# An antibody Fv against an Actinomadura GAF domain protein

An arginine on a helix, with a long aliphatic stem and a positively charged tip, marks this site on a GAF domain-containing protein from Actinomadura. All structures and outcomes here are computed, so experiments could tell a different story.

The target, possibly one domain of the protein: MSADQQAMLPEVRNMANGRGAGDGAHQAAGRLAGALRSMAVISRVDGAALMLAAEPSGLRAVGGSTREGLTLQYAQQLVQAGPALDAVSAGHPVAVDDLDGHPDRPGYARLALTAAPVRAVLAVPVHVGGEVVGALNFYQCTPCPWTSRQIALGEHLAETTADLLVRLAARPAAGDGAHGLP

The starting design: VH: QVQLQESGPGLVKPSETLSLTCTVSGYSISSTDLWGWIRQPPGKGLEWIGSILAIGIATYNPSLKTRVTISVDTSKNQFSLKLSSVTAADTAVYYCARIDYDPDLFPLGPLGYFDIWGQGTMVTVSS VL: QSALTQPPSASGSPGQSVTISCTGTSSDIGGYDAVSWYQQHPGKAPKLMIYEVSKRPSGVPDRFSGSKSGNTASLTVSGLQAEDEADYYCSSVDSNDNHVFGGGTKLTVL

In silico complex, binder last:
Amino acid sequence: MSADQQAMLPEVRNMANGRGAGDGAHQAAGRLAGALRSMAVISRVDGAALMLAAEPSGLRAVGGSTREGLTLQYAQQLVQAGPALDAVSAGHPVAVDDLDGHPDRPGYARLALTAAPVRAVLAVPVHVGGEVVGALNFYQCTPCPWTSRQIALGEHLAETTADLLVRLAARPAAGDGAHGLP
Amino acid sequence: QVQLQESGPGLVKPSETLSLTCTVSGYSISSTDLWGWIRQPPGKGLEWIGSILAIGIATYNPSLKTRVTISVDTSKNQFSLKLSSVTAADTAVYYCARIDYDPDLFPLGPLGYFDIWGQGTMVTVSS
Amino acid sequence: QSALTQPPSASGSPGQSVTISCTGTSSDIGGYDAVSWYQQHPGKAPKLMIYEVSKRPSGVPDRFSGSKSGNTASLTVSGLQAEDEADYYCSSVDSNDNHVFGGGTKLTVL
């Protein structure tokens, strides 16, 4: 955890709450969506999505590699339940191998199967400056016995996401969009 | 072209339940869209009643929440409104609408706008 | 009644520009880029004119434009035409996912 991340934590929180981004918020959203598409390809999963902690509402859906993935994160936001919220609360990854057979989340599992043919979810907390600021979610339309290697890759991509959030938060409110994002 | 059409009784007695259906044509109800109900009392402004994801998650105007139920039936390509214990104050034109959003936005806030509206149906509450 | 404040009326002559304001709070307009504007002719359903502060749907002329500054959004109608005479409603969504509307502005074309 770098001292640069700790110094930028207030700016990331402002960005997550819709503060300090100004007109650059639309450009940041586009870059975030592109990064999530790339992360889904790298992870060989059907999609990736991000939720961030935003006052006063708690976790909110902020981006997805597909419209279905973003809608699924919005469903978690609306019901205040799901693997992303669990990962943030626990501070470690939450892996659901098959939503259809998961008895302790029946409402979320039913919603996921109905809304998108999502069967498996890996939610990975995103840390900035030692604090959890959200969750990076990976999903599959087939059951997936998430391996330790896949979870570790998810954790590395969560670190990449943290670095991206810091860079997006560091941009001036009036700045243009297309600087050096990965 | 996507079209929305409200249907239901135009006259409802006080204390009864107002029940309306919105039929969607030219489009299959999608799990990625929100659908909404809005009303407009005669000579007054627009009031959001509630919204529903097709998967069955509803959000309601806090002022109506205890009396309102919104549901969706994807097999009929319809969504519905029930408003219980009506009074004369519930007399209005009722609209159904599709709520859309740009998935590439940085949506740290609320999503959606009403991009397609039904024609509206007048519901009068009188004894 | 409404969570957002609009002037009750506005007017302009053909060819002129008119701006309609919509004021909310930091919990809605000020906090998010979710402002939309609706045109409603008498007896008709509302029609989306502007979404996400400044974007126009396909088929809406570019003489309709939107912006915001702080907690106040603005709809500008330039090159006024007789058909622009209608009621205009602003809308936003708040931090609790509630949709809120302004009280409406009656635009008269003189």

HC and LC denote the binder's heavy and light chains, each numbered sequentially. At the outset, HC Asp100 forms a salt bridge with that arginine, target Arg67. Each variant is built on and compared with the working design, the best so far.

## CDR-H3 and CDR-H2

What does HC L108S do?

Prediction: It is expected to hurt greatly. HC Leu108 rests against target Val62, on a strand, whereas the serine variant cannot be placed reliably. A small polar side chain probably covers that nonpolar surface poorly.

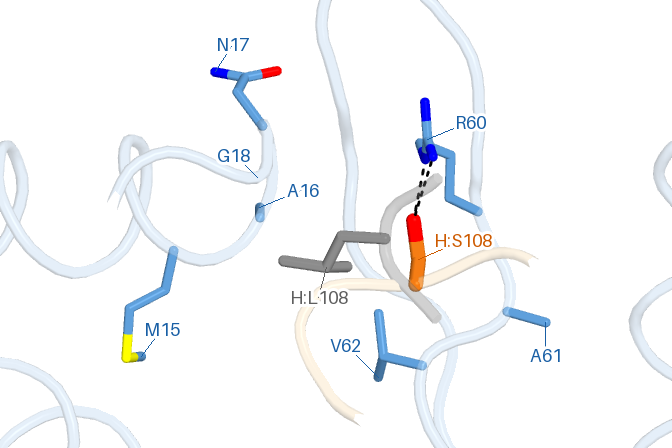
HC L108S near target Met15, Arg60 and Val62, with the old side chain gray, the new one orange and target residues blue. Dashes in these pictures mark polar contacts in a single prediction; the discussion ignores those that don't recur across predictions.

How does HC L53F fare?

Prediction: Binding is predicted to weaken sharply. HC Leu53, in CDR-H2, only grazes target Thr71, Ala75 and Leu78. With phenylalanine the binding position becomes uncertain, perhaps because a rigid ring fits badly against this helix.

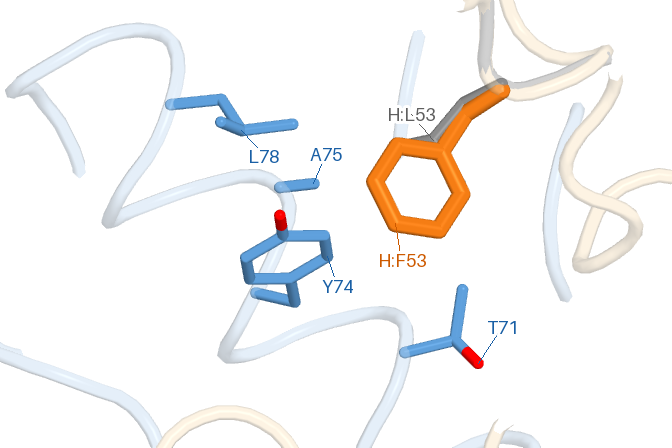
HC L53F, laid onto the earlier pose, near target Thr71, Tyr74, Ala75 and Leu78.

What about HC L53F/P110H?

Prediction: The pair is predicted to be harmful. HC Pro110 brushes target Arg60 in the working design, but this variant has no dependable placement, so the histidine's contacts are unknown. It does not make up for the phenylalanine.

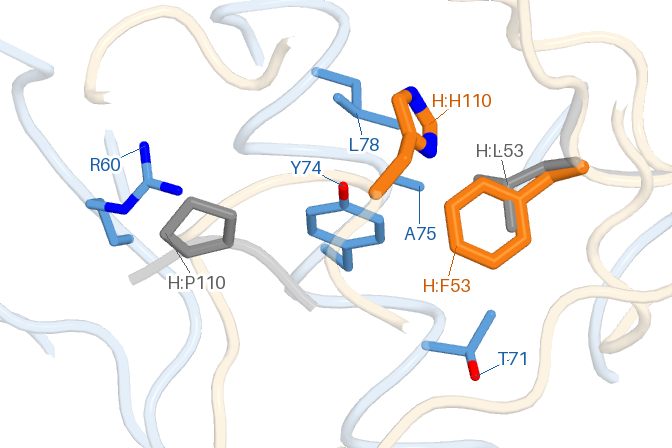
HC L53F/P110H, laid onto the earlier pose, near target Arg60, Thr71 and Tyr74.

What follows from HC I55K?

Prediction: This variant is expected to be a weaker binder. HC Ile55 lies against Thr114 in a target loop, and lysine leaves the complex poorly defined. A charge may be unwelcome beside this largely nonpolar loop.

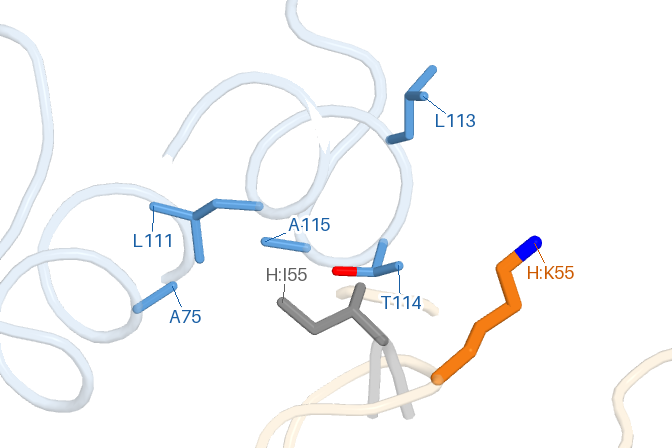
HC I55K near target Leu113, Thr114 and Ala115.

## The middle of CDR-H3

How does HC Y101W/P107W compare?

Prediction: It is predicted to strengthen binding greatly, and it becomes the working design. HC Trp101 meets target Arg67 and Leu70, as the tyrosine does. HC Pro107 contacts just target Val62, while tryptophan also reaches Met15, Ala28, Ala29 and Leu32. The binder shifts, and LC Asp97 loses its salt bridge to target Arg60. Covering the hydrophobic patch plausibly helps, but this variant cannot separate the two changes.

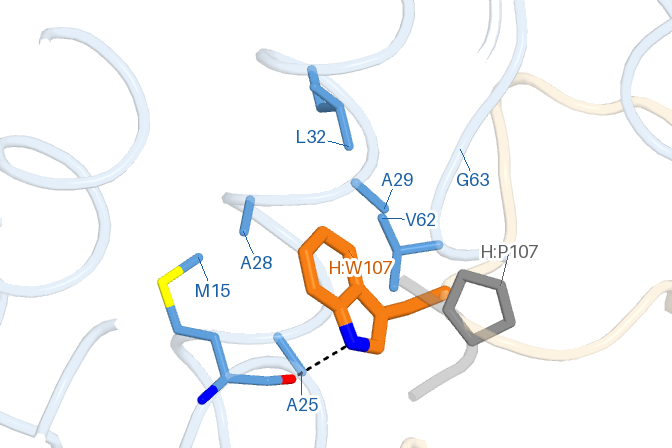
HC P107W near target Met15, Ala28, Ala29, Leu32 and Val62.

What is the effect of HC D104Y?

Prediction: A much weaker binder is expected. HC Asp104 touches target Ala33 and forms a salt bridge with Arg37, while tyrosine lies against target Ser65 and Thr66 instead. As the binder moves, HC Thr32 gains a hydrogen bond to target Arg67 and HC Phe106 meets target Gly63, but HC Trp101 leaves the arginine. The new contacts apparently cannot repay these losses.

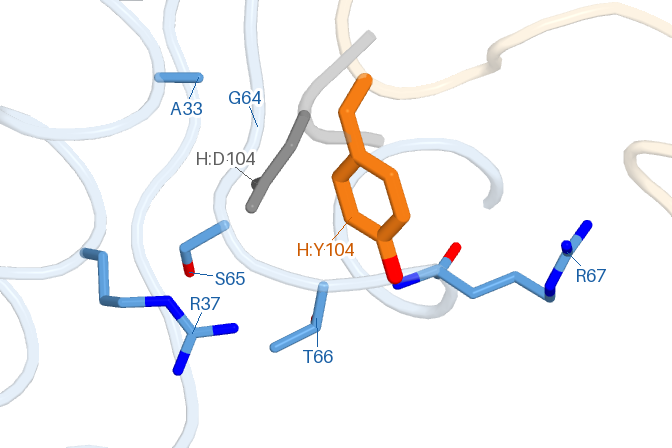
HC D104Y near target Arg37, Ser65 and Thr66.

What happens with HC W107N?

Prediction: The change is predicted to be very harmful. Replacing the ring that spans target Met15 to Val62 with asparagine leaves no trustworthy arrangement. Since nothing else changes, this supports a need for a large hydrophobic side chain here.

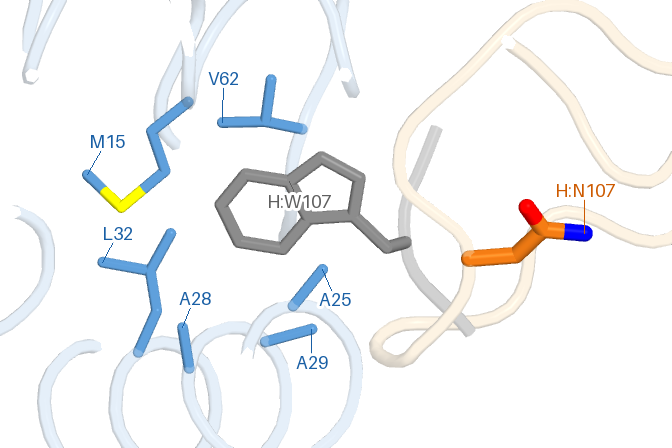
HC W107N near target Met15, Leu32 and Val62.

## HC 101, CDR-L1 and CDR-H1

Where does HC W101Y/LC S26D lead?

Prediction: It is expected to hurt. HC Trp101 lies against target Arg67 and Leu70, but the restored tyrosine only skims Arg67. LC Ser26 grazes target Asp23 and His26, while aspartate makes no lasting contact. The binder shifts, and HC Ser31 gains a hydrogen bond to target Thr71. The smaller ring or repulsion from target Asp23 could be responsible.

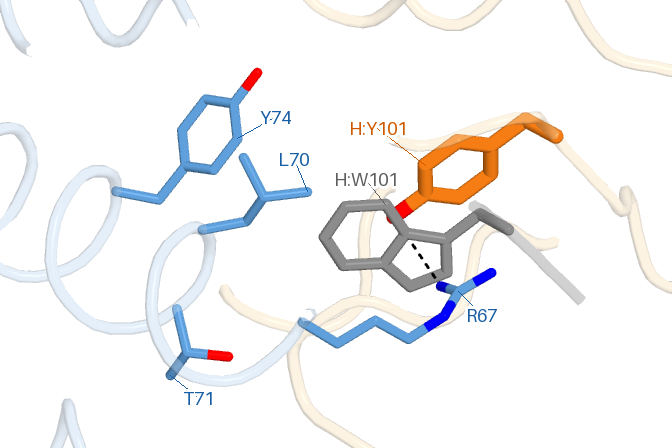
HC W101Y near target Arg67 and Leu70.

And HC W101H/LC Y32S?

Prediction: Together they are predicted to weaken binding severely. Both shrink an aromatic contact: HC Trp101 with target Arg67 and Leu70, and LC Tyr32 with target His26. The variant finds no convincing fit, and neither change can be singled out.

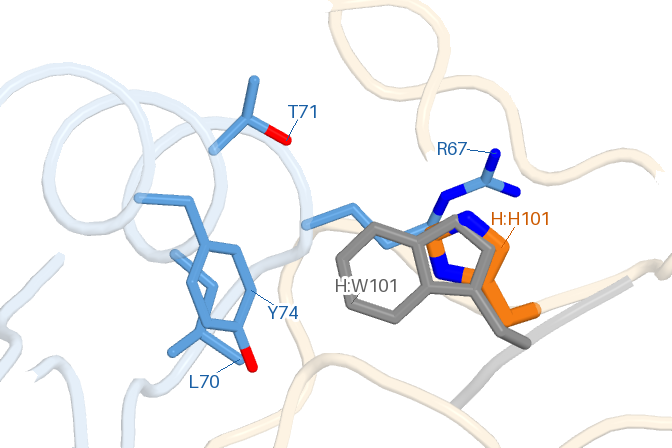
HC W101H, laid onto the earlier pose, near target Arg67 and Leu70.

What does LC Y32H do?

Prediction: It is predicted to be harmless, with no clear gain, and is not kept. Histidine meets target His26 just as tyrosine does, suggesting that either ring serves. In the shifted complex, HC Leu108 gains target Ala16 and HC Trp107 loses target Ala28.

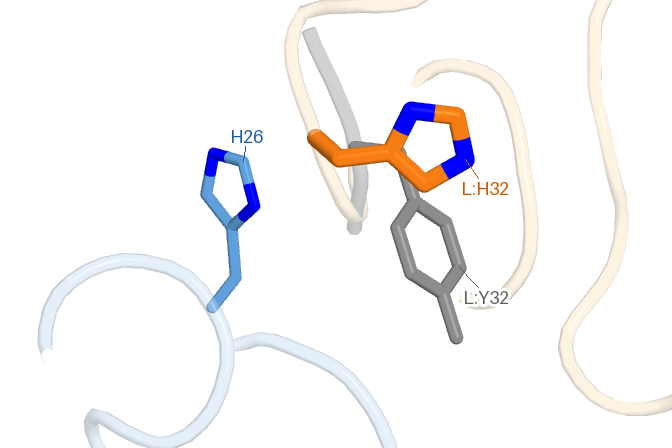
LC Y32H beside target His26, with the old binder laid onto the new pose.

How does HC T32S turn out?

Prediction: It is expected to hurt badly. HC Thr32, in CDR-H1, sits against target Glu68 and Thr71, and with serine the binder's position is unresolved. Only a methyl group is removed, so that group may fill space or steady the loop.

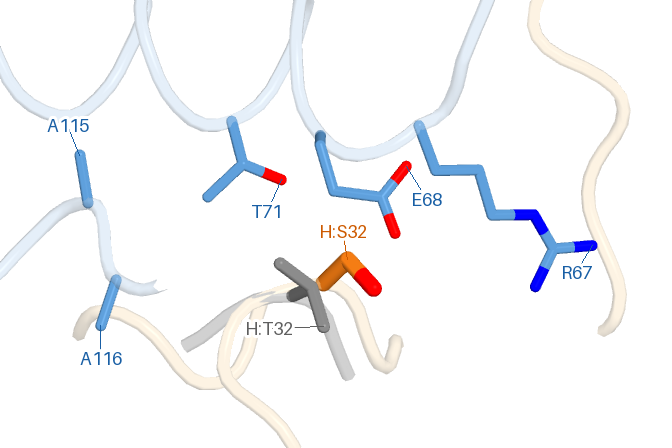
HC T32S near target Arg67, Glu68 and Thr71.

## The heavy-chain loops around the Arg67 helix

What comes of HC P103I?

Prediction: The change is predicted to be helpful and joins the working design. HC Pro103 contacts target Thr66, Arg67 and Leu70, and isoleucine trades Leu70 for Gly64. The binder resettles, bringing HC Leu53, Ile57 and Leu111 against target Ala75, Val79 and Tyr74, respectively. Removing proline's backbone constraint may permit a closer fit along the helix.

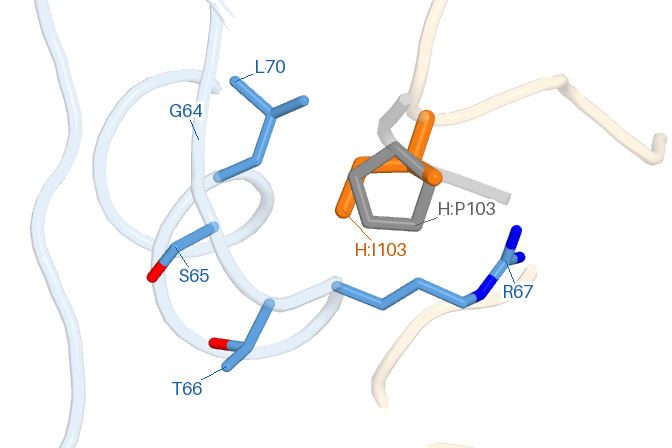
HC P103I near target Gly64, Thr66 and Arg67.

How does HC L53Y/W101F perform?

Prediction: This is expected to be a far weaker binder. HC Leu53 contacts target Thr71, Tyr74 and Ala75, but tyrosine retains only Tyr74. HC Phe101 keeps tryptophan's contact and backbone hydrogen bond with target Arg67, yet loses Leu70. HC Ile57 also leaves target Ala75. New contacts form, including a backbone hydrogen bond between HC Trp107 and target Val62, but seem not to offset the thinner coverage of the helix. Either change could be the cause.

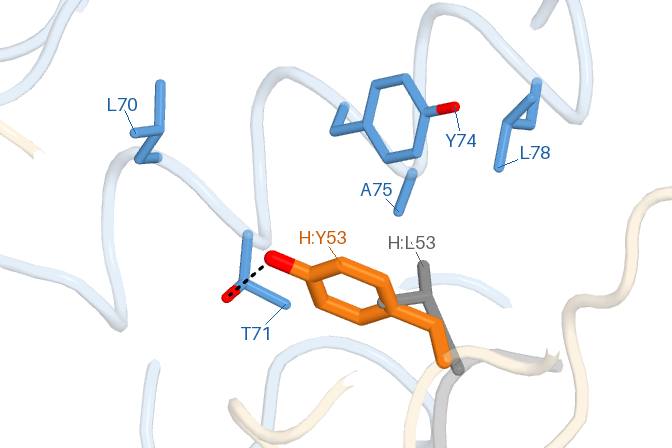
HC L53Y near target Thr71, Tyr74 and Ala75.

What about HC I55E/W107D?

Prediction: Binding is predicted to weaken greatly. HC Ile55 now only brushes target Ala75, Leu113 and Thr114, while HC Trp107 covers its hydrophobic patch and hydrogen-bonds to the backbone of target Met15. With both made acidic, no reliable complex emerges. Losing tryptophan could suffice, judging by HC W107N, but the changes are not separated.

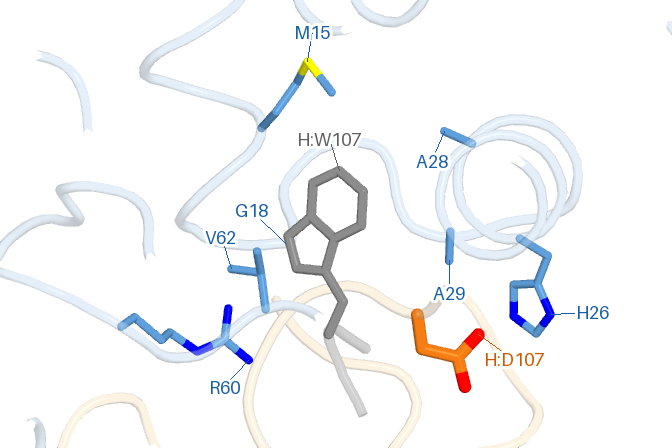
HC W107D, laid onto the earlier pose, near target Met15, Ala29 and Val62.

What does HC I55R do?

Prediction: It is expected to hurt. Arginine presses against target Leu113 and Thr114, which isoleucine only skims. HC Leu53 also reaches target Thr114, and HC Trp107 gains a backbone hydrogen bond with target Val62. These added contacts do not explain the outcome, though partly burying a charge might.

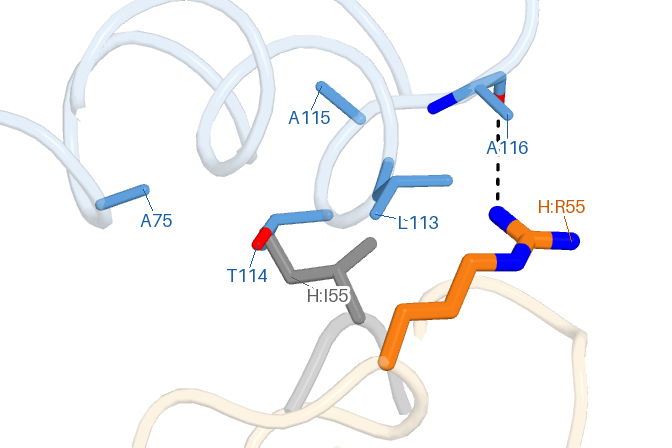
HC I55R near target Leu113 and Thr114.

## The whole interface

The best design carries HC Y101W/P103I/P107W. It is expected to be a much stronger binder than the start, with moderate confidence in the modelled interface.

Its sequence: VH: QVQLQESGPGLVKPSETLSLTCTVSGYSISSTDLWGWIRQPPGKGLEWIGSILAIGIATYNPSLKTRVTISVDTSKNQFSLKLSSVTAADTAVYYCARIDWDIDLFWLGPLGYFDIWGQGTMVTVSS VL: QSALTQPPSASGSPGQSVTISCTGTSSDIGGYDAVSWYQQHPGKAPKLMIYEVSKRPSGVPDRFSGSKSGNTASLTVSGLQAEDEADYYCSSVDSNDNHVFGGGTKLTVL

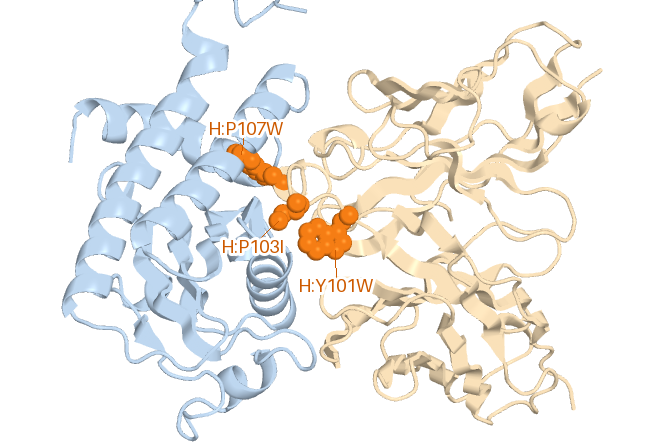
The final complex, with the target pale blue, the binder pale orange and the changed side chains as orange spheres.

What does this target want from a binder?

The predictions favor a large hydrophobic ring at HC 107, against target Met15, Ala29, Leu32 and Val62, with leucine beside it at HC 108. Around target Arg67, they favor a salt bridge from HC Asp100, threonine at HC 32, isoleucine at HC 103 and probably tryptophan at HC 101, although that position is never changed alone. Along the same helix, nonpolar HC Leu53, Ile57, Phe106 and Leu111 cover the stretch from target Leu70 to Val79. LC Asp33 and Asp97 add hydrogen bonds to target His26 and Gln77, and LC 32 accepts tyrosine or histidine.

The predictions argue against aromatic rings at HC 53, charges at HC 55, serine at HC 32 and small polar side chains at HC 107 or 108. They also prefer aspartate to tyrosine at HC 104, although its salt bridge to target Arg37 is not among the final design's main contacts.